# Designing a minibinder against a Paenibacillus MPN domain

A tryptophan, the largest of the amino acids, sits on a helix of our target, an MPN domain-containing protein from Paenibacillus. The site follows this helix and extends onto neighboring strands and loops. Every structure and binding effect described here comes from computation, and none has been measured.

The target sequence, possibly one domain of the full protein: MTSDALRQLIAHSLEALPAEACGLLLSRDDDLTIDCIVPIRNSSPSPERRFSFDPRDWIKAFYDAQKNQQHLVGFFHSHPSGAPLPSATDYAGLPQGYGGIYCIVSAAPDAPLVKAYREHDGELHPLGRVCILRG

The starting binder, 91 residues long: SMAKKLVRATKKAIKAGKATPEILERVLYLELIEFLRKLIKGEVEVPGPFDMQGAFIQQVSKKLGMPKKEVKDIFLRIYVDAAGEVLKEEQ

Computed backbone of the complex, before any changes:
Amino acid sequence: MTSDALRQLIAHSLEALPAEACGLLLSRDDDLTIDCIVPIRNSSPSPERRFSFDPRDWIKAFYDAQKNQQHLVGFFHSHPSGAPLPSATDYAGLPQGYGGIYCIVSAAPDAPLVKAYREHDGELHPLGRVCILRG
Amino acid sequence: SMAKKLVRATKKAIKAGKATPEILERVLYLELIEFLRKLIKGEVEVPGPFDMQGAFIQQVSKKLGMPKKEVKDIFLRIYVDAAGEVLKEEQ
């Protein structure tokens, strides 16, 4: 993930408070380095505790990504007051066999923290990095 | 319905090794249009992080008995046309 993408990811997650932020992680390059985040409106009826991609924004975002020949690398969402760890609800929503990257943001304003995971067989496996950005 | 008959015929042709690339793309295009319409209507289950691409690939691979890799390759070729059509309907 590029430094600019990481900065945007954290900034958007903080701006969405008290709601969970969510969206797409894209790459312009074949090496699949995440260099672009695309926020998607959280249309959950309980946005402080859950997220749901707005379907039209989702379809449009992926449409634009394909037209620009960008690769879908993964997804992100934030936890407004929680740790950057997968919840039971997060696990329940994983499509099996996706094989992509998930980033979970702890949107703590004083110490935002980002953890990345890879999906494999319905499990999220940590990628061994913890990111802390200071404001 | 015509869509259900086409799916059954396509599945049968795949088992027999007789499905052409043109037939597969046409069927998957129609399936993708329907999937995107259902997604907009909230008729697709989304209980958390939802991968539209992955969910479609899994559903169609199971429905037609096609390898996921083949479904993915076709999906990437047809998505812009299908999504463009559905997005026009929403205006």

That tryptophan is target Trp58, on a helix with Ile59, Phe62 and Tyr63. Nearby lie the target's Phe51, Phe53 and Phe75 and its loop around Pro95. Initially, binder helix 2 meets target Ile59, helix 3 reaches from Trp58 toward that loop, and helix 4 runs along the target helix.

Each design edits the incumbent, meaning the best binder so far, and is compared with it. Edits always refer to binder residues.

## Helix 3 and the target helix

Design 1 carries Phe50Leu and Leu76Ile, and predicted binding is essentially unchanged. Binder Phe50 only grazes the target, whereas leucine settles against target Phe53 and Phe75. On helix 4, isoleucine loses a faint contact with target Gln66. The new hydrophobic contacts bring no net benefit, and the starting binder remains the incumbent.

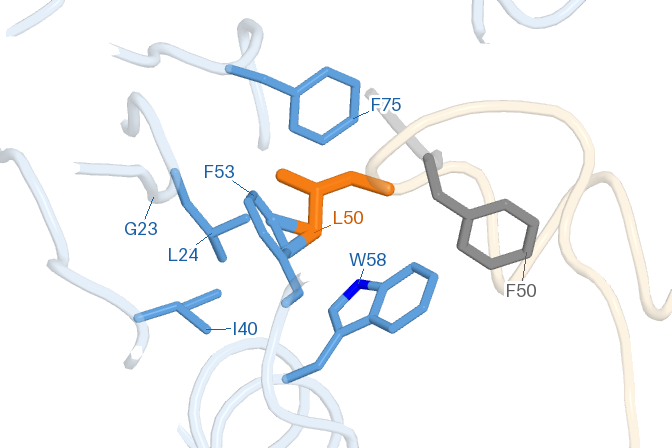
Phe50Leu near target Phe53, Trp58 and Phe75, with the old side chain gray, the new one orange and target residues blue. Only one of the repeated predictions is pictured each time, with dashes for its possible hydrogen bonds; the text counts only contacts that most of the models share.

With Leu39Val, Gln58Glu and Leu87Phe, design 2 is predicted to bind more weakly. Valine on helix 2 keeps target Ile59 and adds Pro55, while glutamate loses a glancing contact with target Gln96. Phenylalanine at 87 meets target Ile59, Lys60 and Tyr63, just as leucine does. Binder Met52 also leaves target Phe62, but no single cause stands out. The edits are dropped.

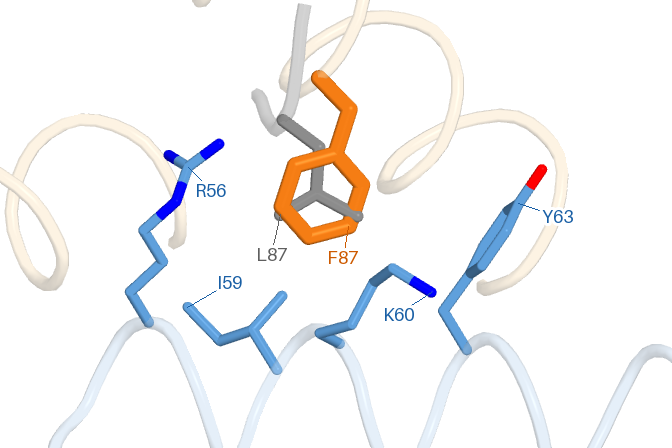
Leu87Phe beside target Ile59, Lys60 and Tyr63.

Design 3 combines Leu39Met, Tyr79Thr and Leu87Ile, and the predicted effect is negative. Binder Tyr79 lies against target Phe62 and Tyr63 and hydrogen-bonds to the backbone of Ile59; the short threonine retains only Phe62. Methionine at 39 trades target Ile59 for Pro55, and binder Met52 loses Ile59 too, while isoleucine at 87 keeps leucine's partners. Thinner coverage of the target helix may explain why the incumbent stays.

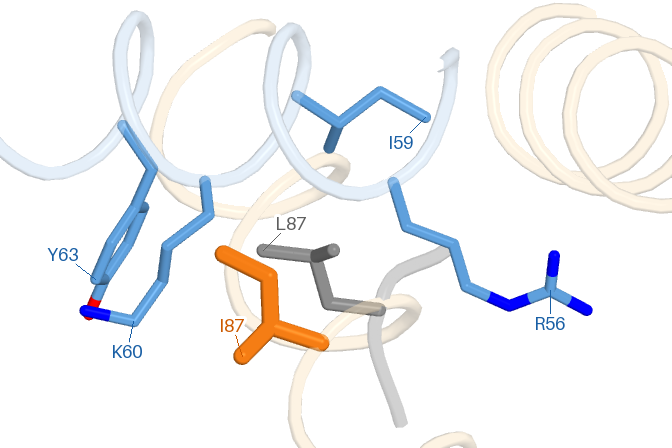
Leu87Ile with target Arg56, Ile59, Lys60 and Tyr63.

## Around the Pro95 loop

Design 4 introduces Pro47Gln and Gly54Phe on helix 3 and is predicted to bind more tightly. Glutamine, like the proline before it, only brushes target Ala92 and Gly93, along with Thr89. Binder Gly54 has no lasting contact, but phenylalanine reaches target Pro95 and Tyr98. Aromatic rings pair well with both proline and tyrosine, so this is a plausible source of the gain, though the edits are not tested separately. Both enter the incumbent.

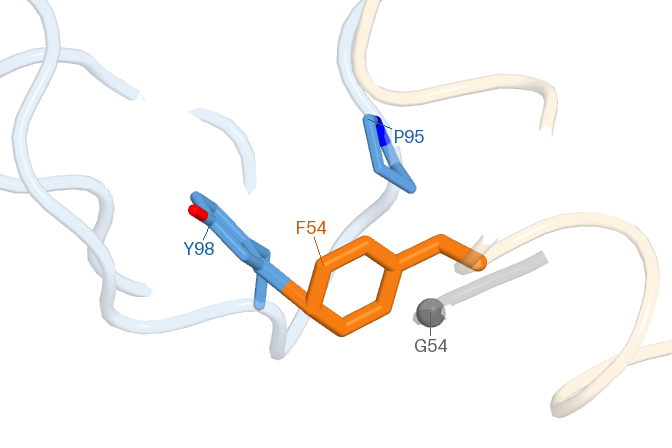
Gly54Phe next to target Pro95 and Tyr98.

For design 5, with Met52Trp, Gln58His and Glu90Tyr, the prediction is weaker binding. Tryptophan at 52 meets target Trp58, as methionine does, and histidine loses the slight contact with target Gln96. Tyrosine at 90 still lies against target Arg56 but lacks glutamate's complementary negative charge. That could matter, although the contacts alone explain little. None of these edits is kept.

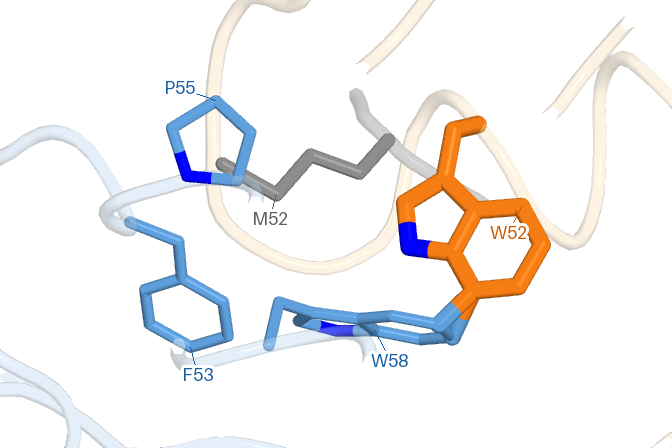
Met52Trp near target Phe53, Pro55 and Trp58.

## The face formed by Trp58, Phe62 and Tyr63

Design 6 makes the edits Pro49Phe, Tyr79Phe and Gly84Ala, with a positive predicted effect. The binder shifts on the target. Position 49 leaves target Phe51 and sets its new ring against Trp58 and Phe62. Binder Phe79 gives up tyrosine's hydrogen bond but keeps target Phe62 and Tyr63 and adds Gln66. Alanine at 84, a better helix former than glycine, firms up a marginal contact with target Tyr63.

Unedited residues move too: binder Leu39 and Val46 gain target Trp58 while Met52 loses it, and binder Gln47 gains target Pro95 while Phe54 leaves Pro95 and Tyr98. The advantage may belong to this whole rearrangement. Design 6 becomes the incumbent.

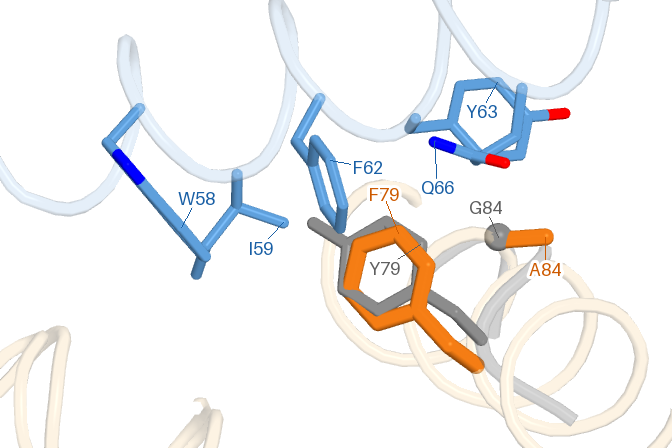
Tyr79Phe and Gly84Ala along target Ile59, Phe62, Tyr63 and Gln66.

Ile40Met and Phe79Lys give design 7, which is predicted to bind more weakly. Methionine on helix 2 keeps target Ile59 and adds Arg56. Lysine holds only target Phe62, losing Tyr63 and Gln66; a flexible, charged chain is probably a poor substitute for a ring on this aromatic surface. The binder also moves, separating its Phe49 from target Phe62 and breaking a hydrogen bond from its Gln47 to the backbone of target Gln96. The incumbent stands.

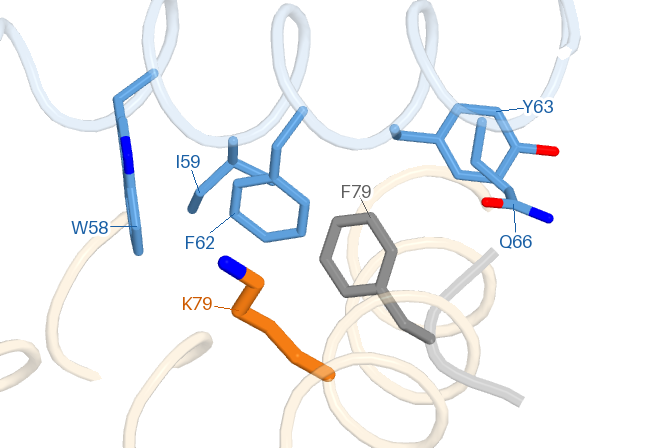
Phe79Lys facing target Phe62, Tyr63 and Gln66.

## Between the target's aromatic residues and its loop

Design 8 edits helix 3 with Gln47Phe, Phe49Tyr and Phe50Asn, and the predicted effect is strongly negative. In a shifted pose, position 47 trades target Pro95 and Gln96 for Ala92 and Gly93. Tyrosine at 49 abandons target Trp58 and Phe62 for a patch including Phe51, Phe75 and Tyr102, hydrogen-bonding to His77 and Gly93. Binder Phe50, which in the incumbent spans target Trp58, Leu72, Phe75, Pro95 and Tyr98, keeps only Pro95 as asparagine, adding a backbone hydrogen bond to Gly93. The new bonds apparently cannot repay the lost hydrophobic packing, and the design is discarded.

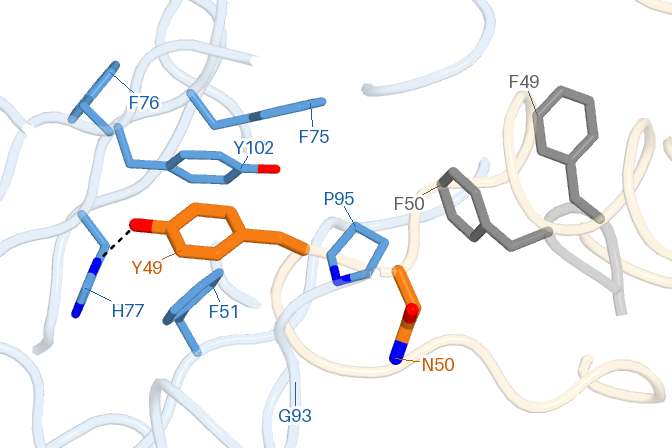
Phe49Tyr and Phe50Asn near target Phe51, Phe75, His77 and Gly93, with the old binder overlaid on the new pose.

Design 9 restores starting residues through Gln47Pro, Phe49Pro and Ala84Gly, and is predicted to bind far more weakly. The binder shifts again. Proline at 47 exchanges target Pro95 and Gln96 for Gly93, proline at 49 exchanges target Trp58 and Phe62 for Phe51 and Tyr102, and glycine scarcely reaches target Tyr63. Binder Phe50 loses target Leu72 and Phe75. Since binder Phe54 and Phe79 are still present, they seem insufficient to hold the incumbent's arrangement. The reversions are rejected.

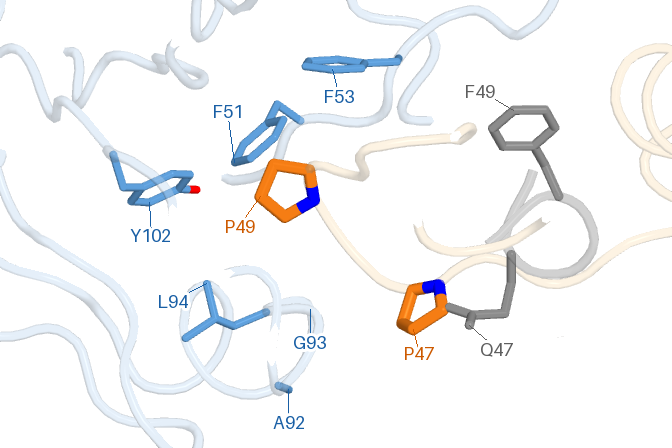
Phe49Pro and Gln47Pro near target Phe51, Gly93 and Tyr102, with the old binder superposed on the new pose.

Tighter binding is predicted for design 10, which carries Ile23Leu, Gln47Trp and Glu85Gln. Positions 23 and 85 make no persistent target contact before or after. Tryptophan at 47 keeps target Pro95 and spreads across Phe51, Phe53, Phe75 and Gly93, while the hydrogen bond at this position moves from the backbone of target Gln96 to that of Gly93. An indole offers both a broad nonpolar face and a hydrogen-bond donor, making it the likeliest contributor, though it is not isolated. Binder Leu39 also gains target Pro55, and Val46 gains target Phe53. All three edits carry forward.

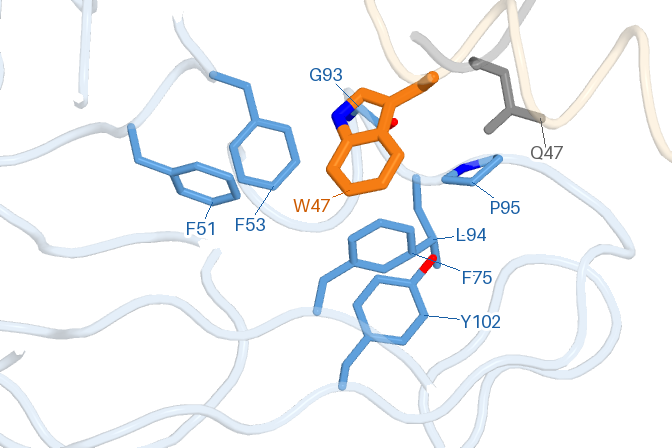
Gln47Trp among target Phe51, Phe53, Phe75, Gly93 and Pro95.

## Helices 2 and 4 on the target helix

In design 11, Leu39Met, Ile40Ala and Phe79Trp together have a negative predicted effect. Methionine loses target Pro55, and the small alanine hardly reaches target Arg56 and Ile59, both contacted by isoleucine. Tryptophan at 79 keeps target Phe62 and Tyr63 but trades Gln66 for Ile59, and binder Leu76 loses Gln66 as well. Either helix could be responsible, and the incumbent is retained.

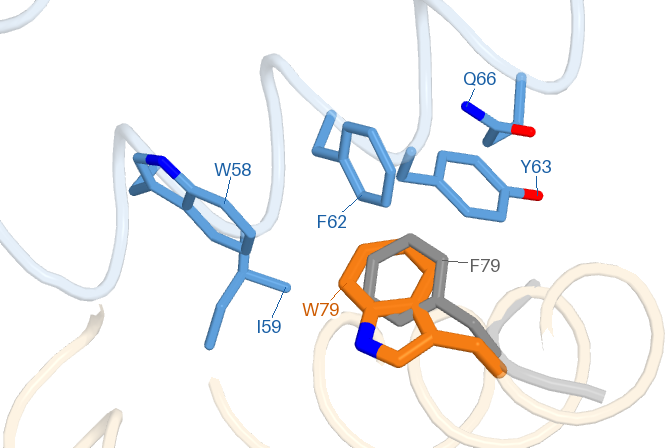
Phe79Trp beside target Ile59, Phe62, Tyr63 and Gln66.

Design 12, with Leu39Met, Gln53Tyr and Val80Ile, is predicted to bind more weakly. Here methionine preserves leucine's contacts with target Pro55, Trp58 and Ile59. Isoleucine matches valine on target Tyr63 and Gln66, and binder position 53 makes no stable contact either way. Apart from binder Phe50 losing target Tyr98, the contacts offer no explanation. The edits are set aside.

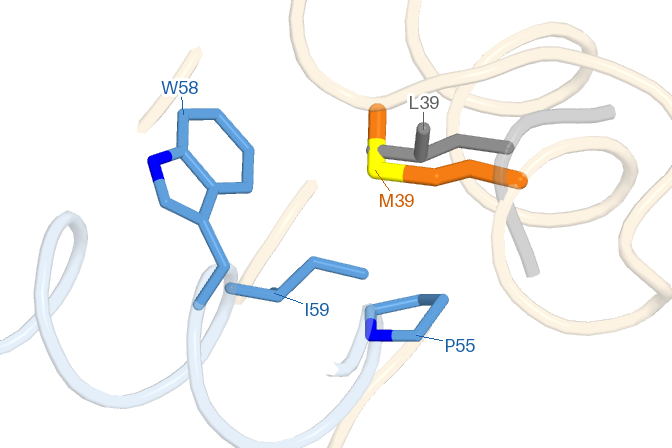
Leu39Met against target Pro55, Trp58 and Ile59.

## The surface beside Gly93

Design 13 pairs Trp47Tyr with Phe79Met, and much weaker binding is predicted. Tyrosine only skims target Phe51, Phe53 and Gly93, without tryptophan's hydrogen bond. Methionine retains target Phe62 but loses Tyr63 and Gln66. The binder shifts, and its Leu39 comes off target Pro55 and Ile59. With both ends of the site disturbed, neither edit can take the blame alone. The incumbent holds.

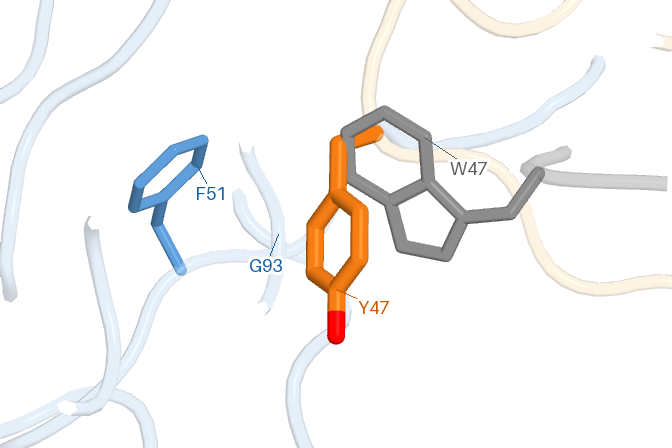
Trp47Tyr near target Phe51 and Gly93, with the old binder laid over the new pose.

Design 14 brings Trp47Ala, Phe54Tyr and Ala84Lys, and is predicted to bind about as well as the incumbent, which stays. Alanine keeps only target Pro95 of tryptophan's partners. Tyrosine at 54 loosens the contact with target Gly97, and lysine, like alanine at 84, rests on target Tyr63. The contacts do not explain why so much lost packing costs so little. Unless the other edits compensate, binder Trp47 is less essential than it looks.

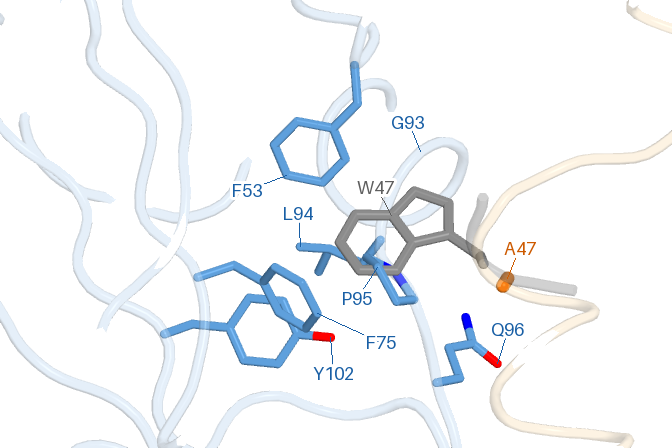
Trp47Ala with target Phe53, Phe75, Gly93 and Pro95.

The predicted effect of Phe49Ile, Phe50Asp and Asp51Ala, in design 15, is strongly negative. As the binder moves, isoleucine at 49 leaves target Trp58 and Phe62 for Phe51 and Tyr102. Aspartate at 50 makes only fleeting contacts where phenylalanine fills a hydrophobic patch, an environment that should disfavor a charge. Alanine at 51 picks up target Phe75, but binder Trp47 loses target Phe51 and Phe53. As in design 8, replacing both phenylalanines accompanies a large loss, and the edits are dropped.

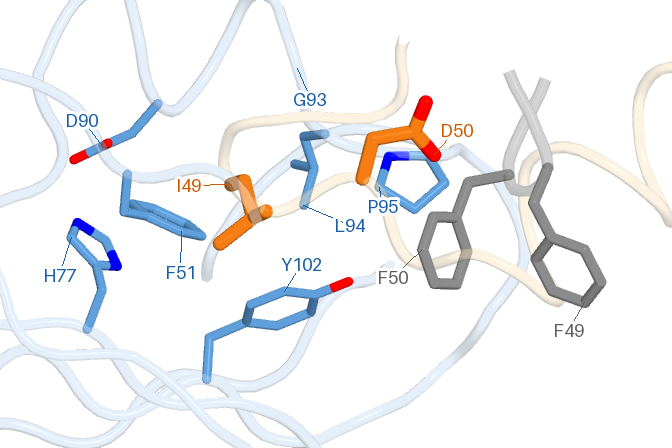
Phe50Asp and Phe49Ile near target Phe51, Gly93, Pro95 and Tyr102, with the old binder overlaid on the new pose.

## Helix 4 along Tyr63 and Gln66

Design 16 has Leu76Ile, Phe79Leu and Leu87Ile, and is predicted to bind much more weakly. Isoleucine at 76 keeps target Gln66 but loses Phe62, while isoleucine at 87 preserves leucine's partners. Leucine at 79 reaches only target Phe62, as threonine, lysine and methionine do. Hydrophobicity alone therefore seems insufficient there, although the two β-branched isoleucines may also suit the helix less well. The incumbent is unchanged.

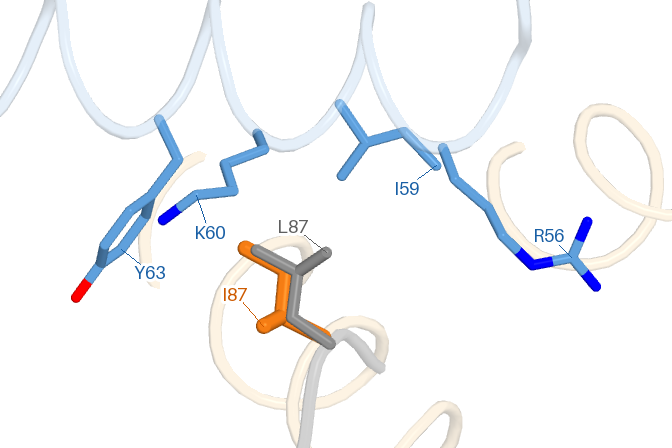
Leu87Ile alongside target Ile59, Lys60 and Tyr63.

With Asp51Ser, Val80Ile and Ala83Val, design 17 has a negative predicted effect. Serine, like aspartate, is only marginally in contact with target Pro95, and isoleucine keeps target Tyr63 and Gln66. Valine at 83 adds target Ile59 to Tyr63, yet binder Ala84 loses Tyr63 and Leu87 loses target Ile59 and Lys60. The added bulk may prop this end of helix 4 away from the target. These edits are not kept.

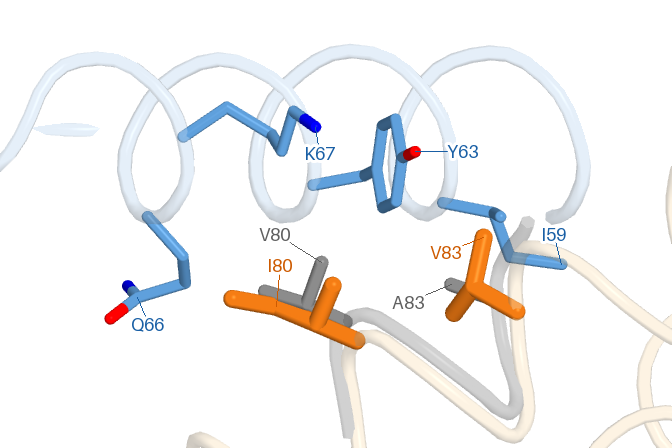
Val80Ile and Ala83Val along target Ile59, Tyr63, Gln66 and Lys67.

## The whole interface

The best binder overall is design 10: SMAKKLVRATKKAIKAGKATPELLERVLYLELIEFLRKLIKGEVEVWGFFDMQFAFIQQVSKKLGMPKKEVKDIFLRIFVDAAAQVLKEEQ

It differs from the start by Ile23Leu, Pro47Trp, Pro49Phe, Gly54Phe, Tyr79Phe, Gly84Ala and Glu85Gln. It is predicted to bind far more tightly than the start, with a confidently modelled interface.

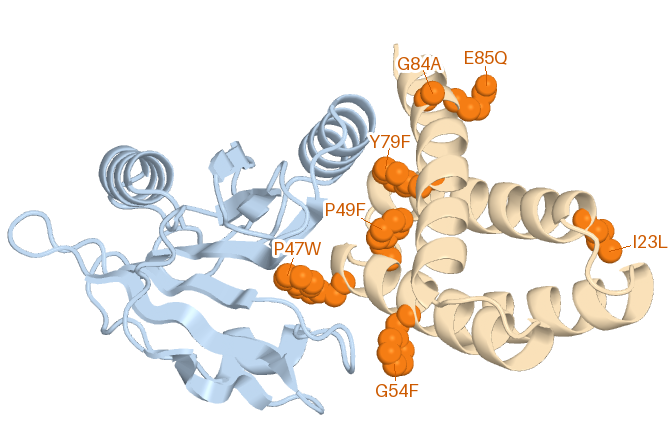
The final complex, with the target pale blue, the binder pale orange and side chains that differ from the start shown as orange spheres.

Because the edits come in groups, preferences at single positions remain inferences. The predictions favor a binder that covers the target's hydrophobic helix and the adjoining aromatic patch together. On helix 3, that means Phe49 against target Trp58 and Phe62, and Phe50 reaching target Leu72, Phe75, Pro95 and Tyr98. Binder Trp47 fits beside target Gly93, though a design with alanine there fares similarly, and binder Phe54 ends up with only a peripheral contact to target Gly97.

On helix 4, the predictions favor a phenylalanine ring at 79 spanning target Phe62, Tyr63 and Gln66, with Leu76, Val80, a small residue at 83 and Leu87 continuing the hydrophobic stripe. Binder Glu90 pairs its charge with target Arg56, while Leu36, Leu39 and Ile40 of helix 2 cover target Ile59. The predictions argue against replacing the phenylalanines at 49 and 50, especially with a polar residue at 50, against non-aromatic side chains at 79, and against adding bulk where the helices already fit closely.